The target is precorrin-2 dehydrogenase from Acetivibrio, possibly a single domain of it.

Target sequence: MLVVGGGKIATRRILTLTNFEFEITVVAPNITNEIQQLADDGLVTHIQREFRNEDLDGKFLVVAATDKREINKYIGEKAKELGAYVSVADVKEECNFYFPAVIVKDEIVVGVTGDGKSHKKVKEISNKIRKVLKHENQSGQP

Starting nanobody, numbered sequentially along the chain: EVQLVESGGGLVQAGGSLRLSCVASGIYYRPGFQAWYRQPPGNERDWVATISTRLTLFADSVKGRFTVSRDNAKNTLYLQMNSLEPEDTATYYCWDDPEDIWGQGTLVTVSS

A model of the two together, with the target as the first chain:
Amino acid sequence: MLVVGGGKIATRRILTLTNFEFEITVVAPNITNEIQQLADDGLVTHIQREFRNEDLDGKFLVVAATDKREINKYIGEKAKELGAYVSVADVKEECNFYFPAVIVKDEIVVGVTGDGKSHKKVKEISNKIRKVLKHENQSGQP
Amino acid sequence: EVQLVESGGGLVQAGGSLRLSCVASGIYYRPGFQAWYRQPPGNERDWVATISTRLTLFADSVKGRFTVSRDNAKNTLYLQMNSLEPEDTATYYCWDDPEDIWGQGTLVTVSS
């Protein structure tokens, strides 16, 4: 999968993605210390340069998280043409993929998403799910 | 709404230790990433450490001196700071990724 950008938003997306068994490539001229540590640990591959169209080849998920509106829009449009799932960090309407709220209980992972339109409802539902999972595990306890 | 409250800051001598706490109030969450940042006087907020279920990351400037941990029963994030240096003087903030919120900060002053 491809992440274009190396700022704070890109960092948050990458950290979420490390919960899965993906091969993560990060294309950015500059990256945060967090991304650098991930790269040093072999958890991501960092390509230190600007984005190029060939970076999209063979990628099923693309995250556009640069500080340039025009670049993010272009990546989003181009990746969709290639049939990839796309998250555009600064414009929800350009996404066809939304990062879920994640609930982890033991070995179970639950993702909750509202197609990017209702963060409040996603938060509320996630909290209800959290309570159900915690209460089930503590059944028979005060 | 979830609120984060840092505590444990104060004045400490160089070479000393201090443990910061960050308590999440409200409906208990949820795994994700939590982090510590610090803002030295007159400077930008810098990343210090990140913790999740599967990983712990540290800025190079604090590796080997700081550790981070969580107590999920108490909804509390900890930062253990050892071998403190005057350059560690800052307001320390906790951050919660799932809620995308910050605490109000706790001041750490390291005297020579």

All structures and binding effects here are predictions, not measurements, and may be mistaken.

## Step 1: F33W, T53Y

The starting nanobody had no reliable pose, so its F33 in CDR1 and T53 in CDR2 had no assignable partners. With F33W and T53Y, predicted affinity was higher, and this became the running best. W33 lay against the target's helical R12 and L15. Y53 packed against target V104, D106 and V109, with hydrogen bonds from its backbone to N19 and to the backbone of D106. The larger rings probably supplied surface for anchoring the loops.

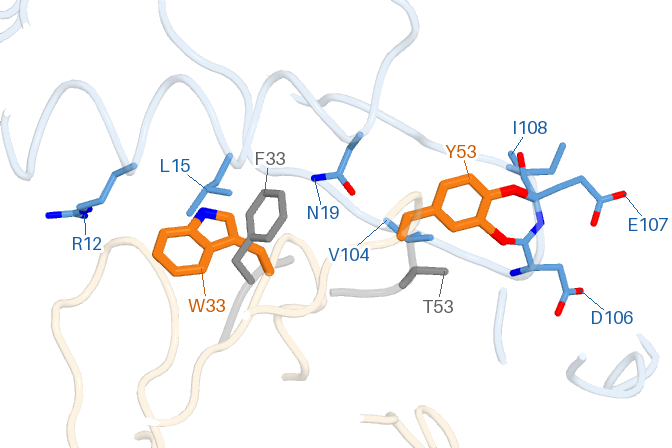
T53Y and F33W near target R12, L15, N19 and V104, with old side chains gray, new ones orange and target residues blue. In every panel, a dashed line is a polar contact in that particular model; some don't hold up in repeat predictions, and the text doesn't count them.

## Step 2: G32H, Y53P, R54L

G32H changed a glycine whose backbone bonded to target N19, Y53P removed the ring on target V104, and R54L removed a salt bridge to target E21. Computed binding went down sharply. No convincing pose remained, perhaps because losing glycine and adding proline constrained both loops.

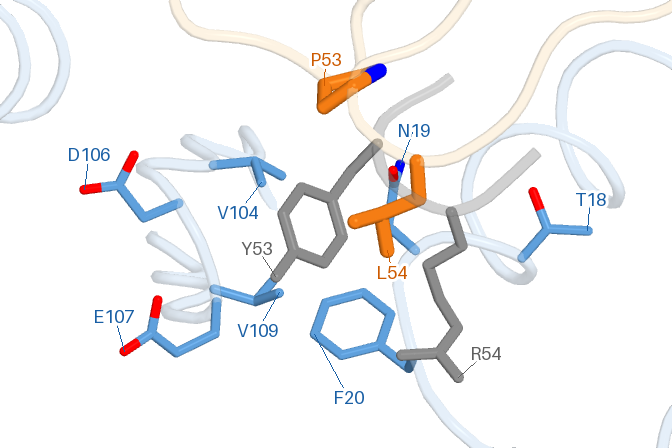
R54L and Y53P near target T18, N19, V104 and D106.

## Step 3: Y28E, P31D, P98E

The substitutions were Y28E, P31D and P98E. Y28 had grazed target R130, P31 had rested on I103, and P98 in CDR3 had brushed R12. The variant was much more likely to bind, by the model, and all three were carried forward.

In a shifted pose, D31 formed a salt bridge with target R130 and E98 with K123, while E28 found no stable partner. W33 gained packing on target K8 and T11 and a hydrogen bond to E34, though some contacts elsewhere were lost. Acids plausibly suited this basic surface, but their effect cannot be separated from removing the prolines.

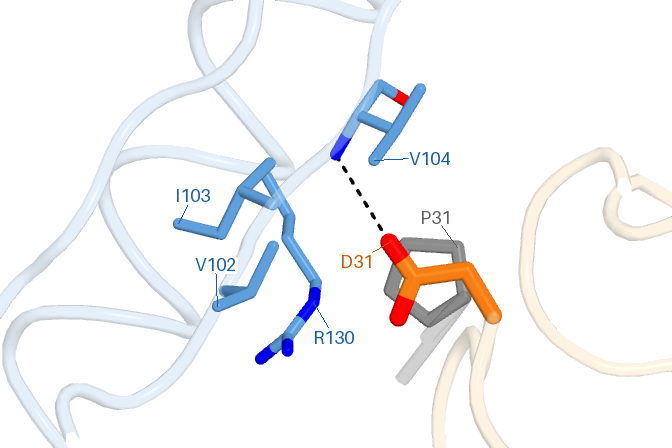
P31D near target I103, V104 and R130.

## Step 4: Y53R, R54H, D97N

Y53R replaced the ring on target N19, V102 and V104, R54H changed a residue touching V104 and the D106 backbone, and D97N neutralized the partner of target R12. Predicted binding was far weaker. The model could not place the nanobody, possibly because aromatic packing and an ion pair went together.

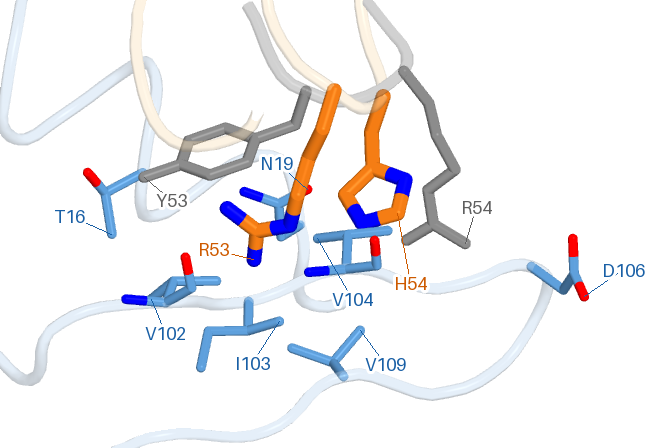
Y53R and R54H near target N19, V104 and D106, with the variant laid onto the earlier pose.

## Step 5: R54G, E98R

R54G stripped the side chain from target V104 and D106, and E98R reversed the charge paired with target K123. These were predicted to weaken binding. Neither new residue held a lasting contact: glycine presumably lacked the reach, and arginine would be repelled by the lysine.

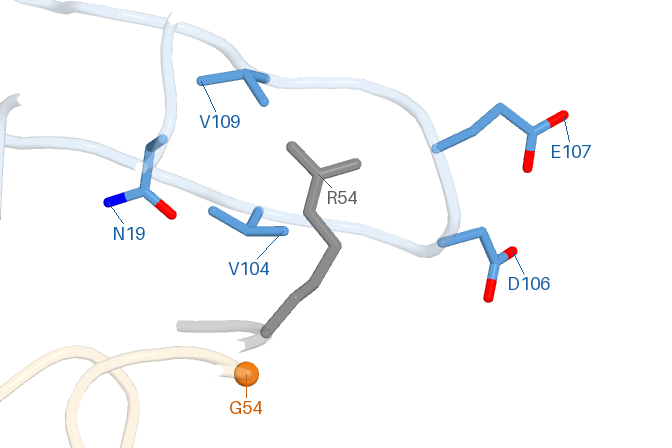
R54G near target V104 and D106.

## Step 6: Y29V, T50I, L55G

Before Y29V, T50I and L55G, the tyrosine lay on target R130, the threonine hydrogen-bonded to E34 and the leucine touched T18. Predicted affinity was much lower, with no dependable pose. Isoleucine has no hydroxyl to offer target E34, and glycine may have loosened CDR2.

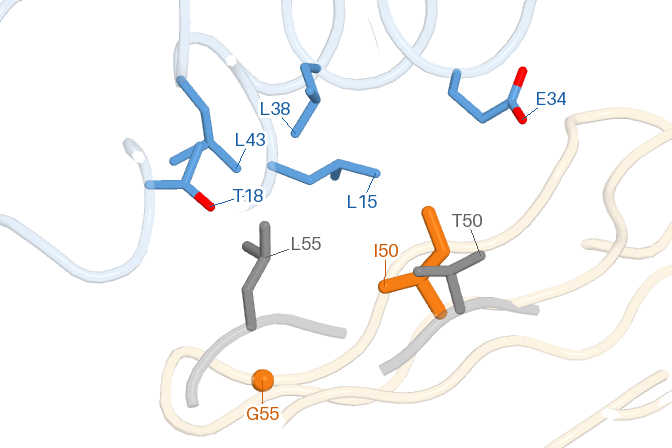
T50I and L55G near target T18 and E34.

## Step 7: T50S, R54V, L55Q, L57P

T50S, R54V, L55Q and L57P all fell in CDR2. T50 had contacted target E34, R54 had reached V104 and D106, L55 had touched T18, and L57 had packed along E34, Q37 and L38. The model rated this variant far less likely to bind and gave no firm pose. Proline may have distorted the backbone while giving up the leucine's packing.

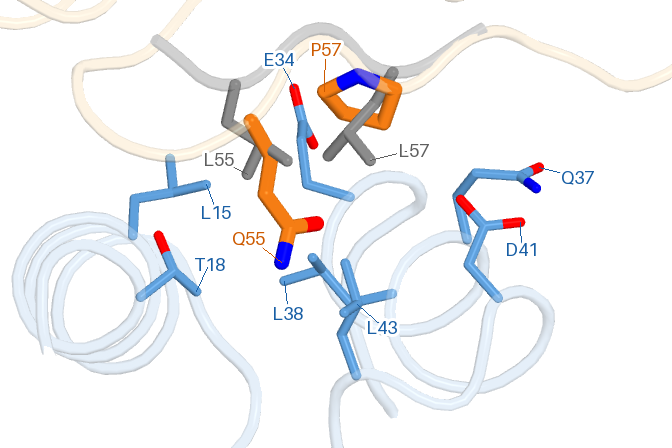
L55Q and L57P near target T18, Q37 and L38, with the variant laid onto the earlier pose.

## Step 8: Y29L, R30F, S52A, L55T

Next came Y29L, R30F, S52A and L55T. Y29 had packed on target R130, S52 on L15 and L55 on T18, while R30 had no settled contact. Computed binding went up, making this the running best.

F30 lay against target K105, R130, L133 and K134, and T55 hydrogen-bonded to T18. A52 stayed on target L15, and L29 made no persistent contact. E28 gained a salt bridge to target K134, and Y53 added packing on L15 and a hydrogen bond to T16. Phenylalanine probably suited the leucine and the aliphatic stems of those basic residues better than another positive charge, though its contribution was not isolated.

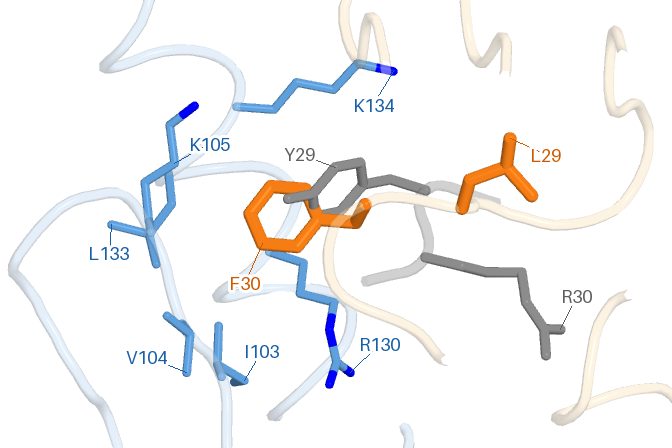
R30F and Y29L near target K105, R130, L133 and K134.

## Step 9: F30D, W33R, T56K, F58Y

F30D replaced that ring, and W33R the one spanning target K8, T11, R12, L15 and E34. T56K changed a residue without regular contacts, and F58Y one skimming target Q37. Predicted binding was much weaker.

D30 paired with target K134 and R33 with E34, while K56 and Y58 added nothing. Both positions that lost rings covered less surface, and the nanobody's W95 and D97 lost target K8. The new salt bridges apparently could not repay that loss.

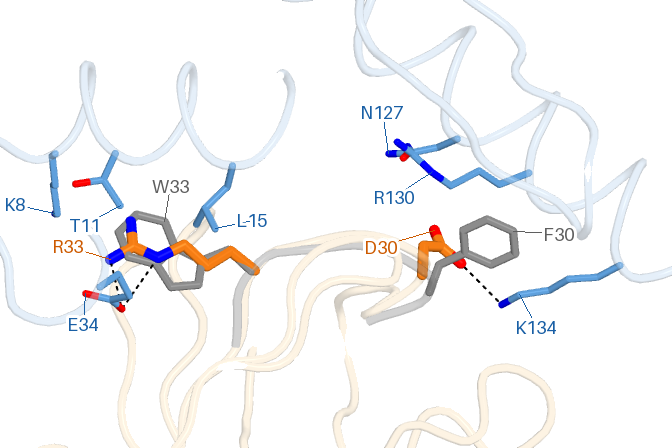
W33R and F30D near target L15, E34, R130 and K134.

## Step 10: D31Y, W33A, A52F, R54T

D31Y altered the residue bonded to target R130 and the V104 backbone, and W33A removed the broadly packed indole. A52F enlarged the residue on target L15, and R54T shortened the one reaching D106. Computed binding fell steeply.

The pose moved: Y31 met target H119 and K120, F52 sat on R12, T54 bonded to the V102 and V104 backbone, and A33 only grazed R12. F30 left target K105 and R130. Shrinking position 33 while enlarging 52 may have spoiled the fit against the helix.

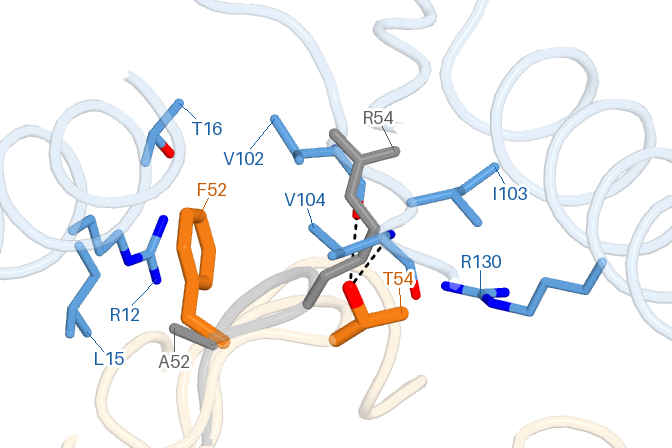
R54T and A52F near target R12, V102 and V104, with the old binder laid onto the new pose.

## Step 11: W33Y, A52K, R54E, L57F

W33Y and A52K changed residues on target L15, R54E the one on V104 and D106, and L57F the one along E34, Q37 and L38. Together they were predicted to weaken binding greatly.

Y33 kept only target R12 and L15, and E54 disengaged, perhaps repelled by D106. F57 extended its packing to target L15. K52 bonded to target T16, but Y53 lost both T16 and L15, suggesting that the lysine displaced it.

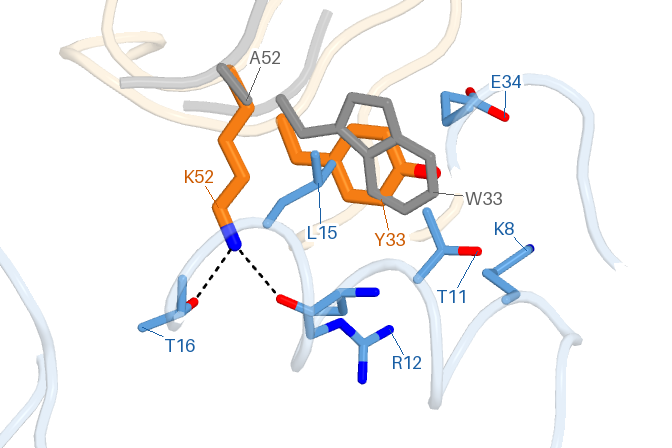
W33Y and A52K near target R12, L15 and T16.

## Step 12: D31F, Y53T, L57H

D31F removed the acid paired with target R130, Y53T the ring bridging L15 and V104, and L57H the leucine on L38. Predicted affinity was far lower, and no pose was trustworthy. Disturbing these separate anchors at once was probably too much.

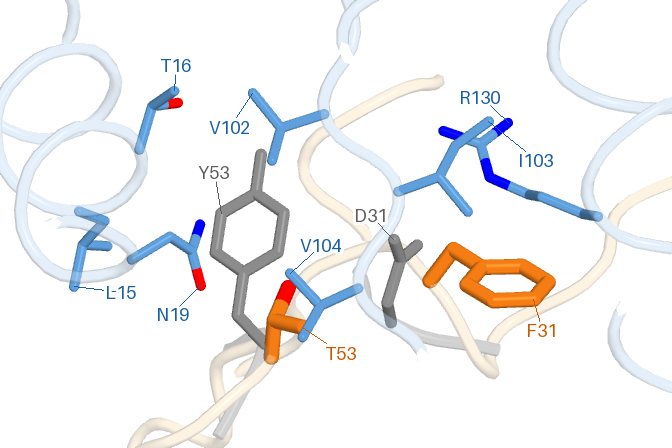
D31F and Y53T near target L15, V104 and R130.

## Step 13: L29F, D31E, W33Y, F58Y

This step combined L29F, D31E, W33Y and F58Y. L29 had been free and F58 barely on target Q37, whereas D31 held R130 and V104, and W33 spanned K8 to E34. By the model, the variant was less likely to bind.

F29 and Y58 behaved like their predecessors. Y33 bonded to target K8 and E34 but lost T11 and R12, and E31 merely packed on V104. D97 and E98 also lost salt bridges to target K8 and K123. Even these conservative substitutions seemed to disturb the geometry.

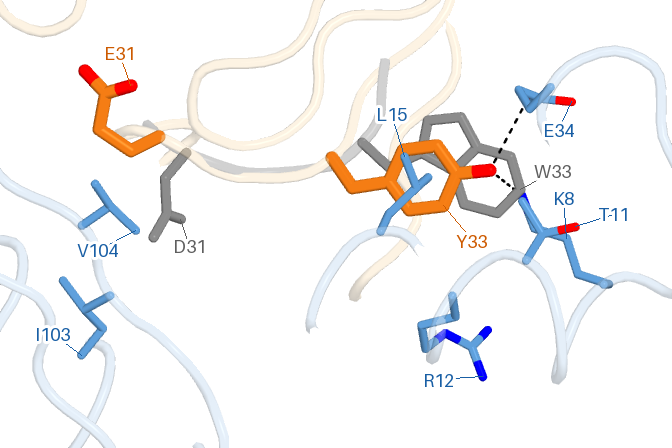
W33Y and D31E near target K8, E34 and V104.

## Step 14: D31V, W33L

D31V and W33L put aliphatic residues at the positions bonded to target R130 and E34, respectively. Computed binding dropped a long way, leaving no credible pose. Neither side chain can form such bonds, so hydrophobicity alone was apparently insufficient.

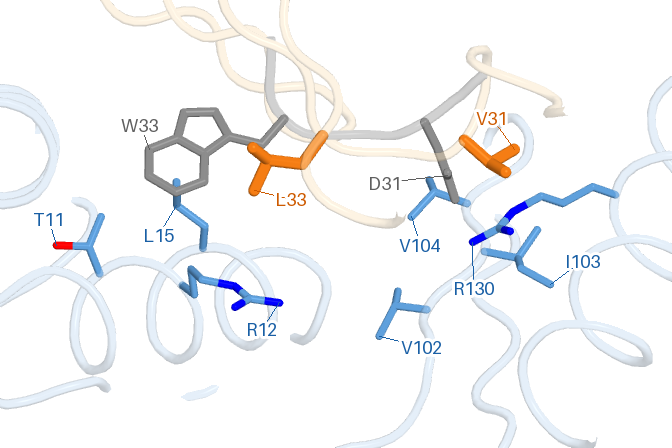
W33L and D31V near target R12, L15 and R130.

## Step 15: D31E, W33Y, R54G

D31E and W33Y again changed the partners of target R130 and E34, now with R54G at the V104 and D106 contact. Predicted binding was far weaker.

E31 only skimmed target V104, K105 and R130, Y33 kept R12, L15 and E34, and G54 had no stable contact. A52 and Y53 lost contacts too. Glutamate again missed the salt bridge, hinting that length mattered as well as charge.

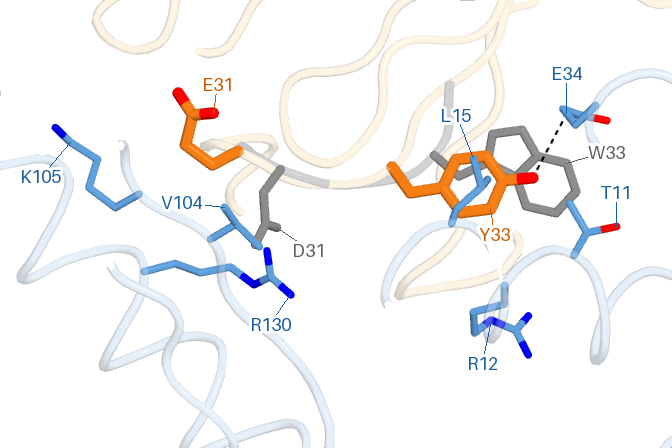
W33Y and D31E near target L15, E34, V104 and R130.

## Step 16: F30L, D31R, L57F, D100W

F30L shrank the ring on target L133, and L57F enlarged the residue on L38. D31R and D100W removed acids paired with target R130 and K8. Predicted affinity was much lower, and the pose became unreliable. Lost ion pairs and an arginine facing target R130 are plausible causes.

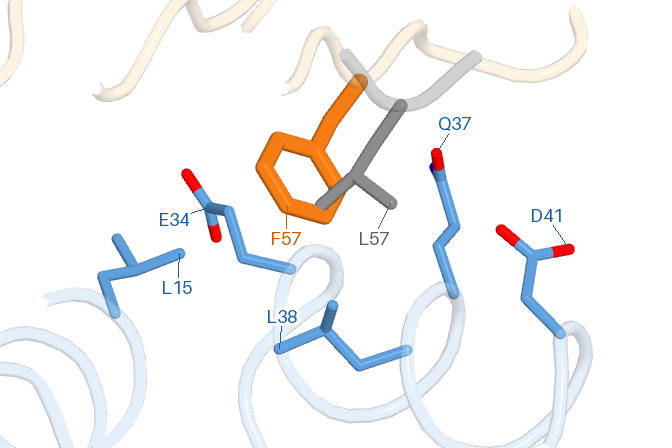
L57F near target E34, Q37 and L38.

## What the predictions favor

The best design overall came from step 8, with a confidently modelled interface and far stronger predicted binding than the start. It carried Y28E, Y29L, R30F, P31D, F33W, S52A, T53Y, L55T and P98E.

Final sequence: EVQLVESGGGLVQAGGSLRLSCVASGIELFDGWQAWYRQPPGNERDWVATIAYRTTLFADSVKGRFTVSRDNAKNTLYLQMNSLEPEDTATYYCWDDEEDIWGQGTLVTVSS

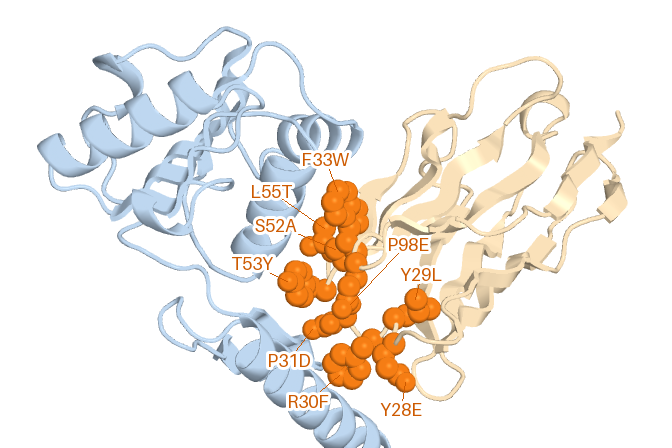
The final complex, with the target pale blue, the binder pale orange and side chains that differ from the start as orange spheres.

Substitutions always came in groups, so individual preferences remain inferences. The predictions favor aromatic anchors on the nanobody: tryptophan at 33 across target K8, R12 and L15, tyrosine at 53 between L15 and V104, and phenylalanine at 30 by L133. They also favor acids facing the target's basic residues, with E28 at K134, D31 at R130, D97 at K8 and R12, E98 at K123 and D100 at K8.

In CDR2, they favor a small residue at 52, threonines at 50 and 55 to hydrogen-bond target E34 and T18, arginine at 54 to reach the D106 backbone, and leucine at 57 against L38. They argue against shrinking the rings, trading them for charges, lengthening D31, neutralizing or reversing the paired acids, and putting proline or glycine at CDR2 contact positions.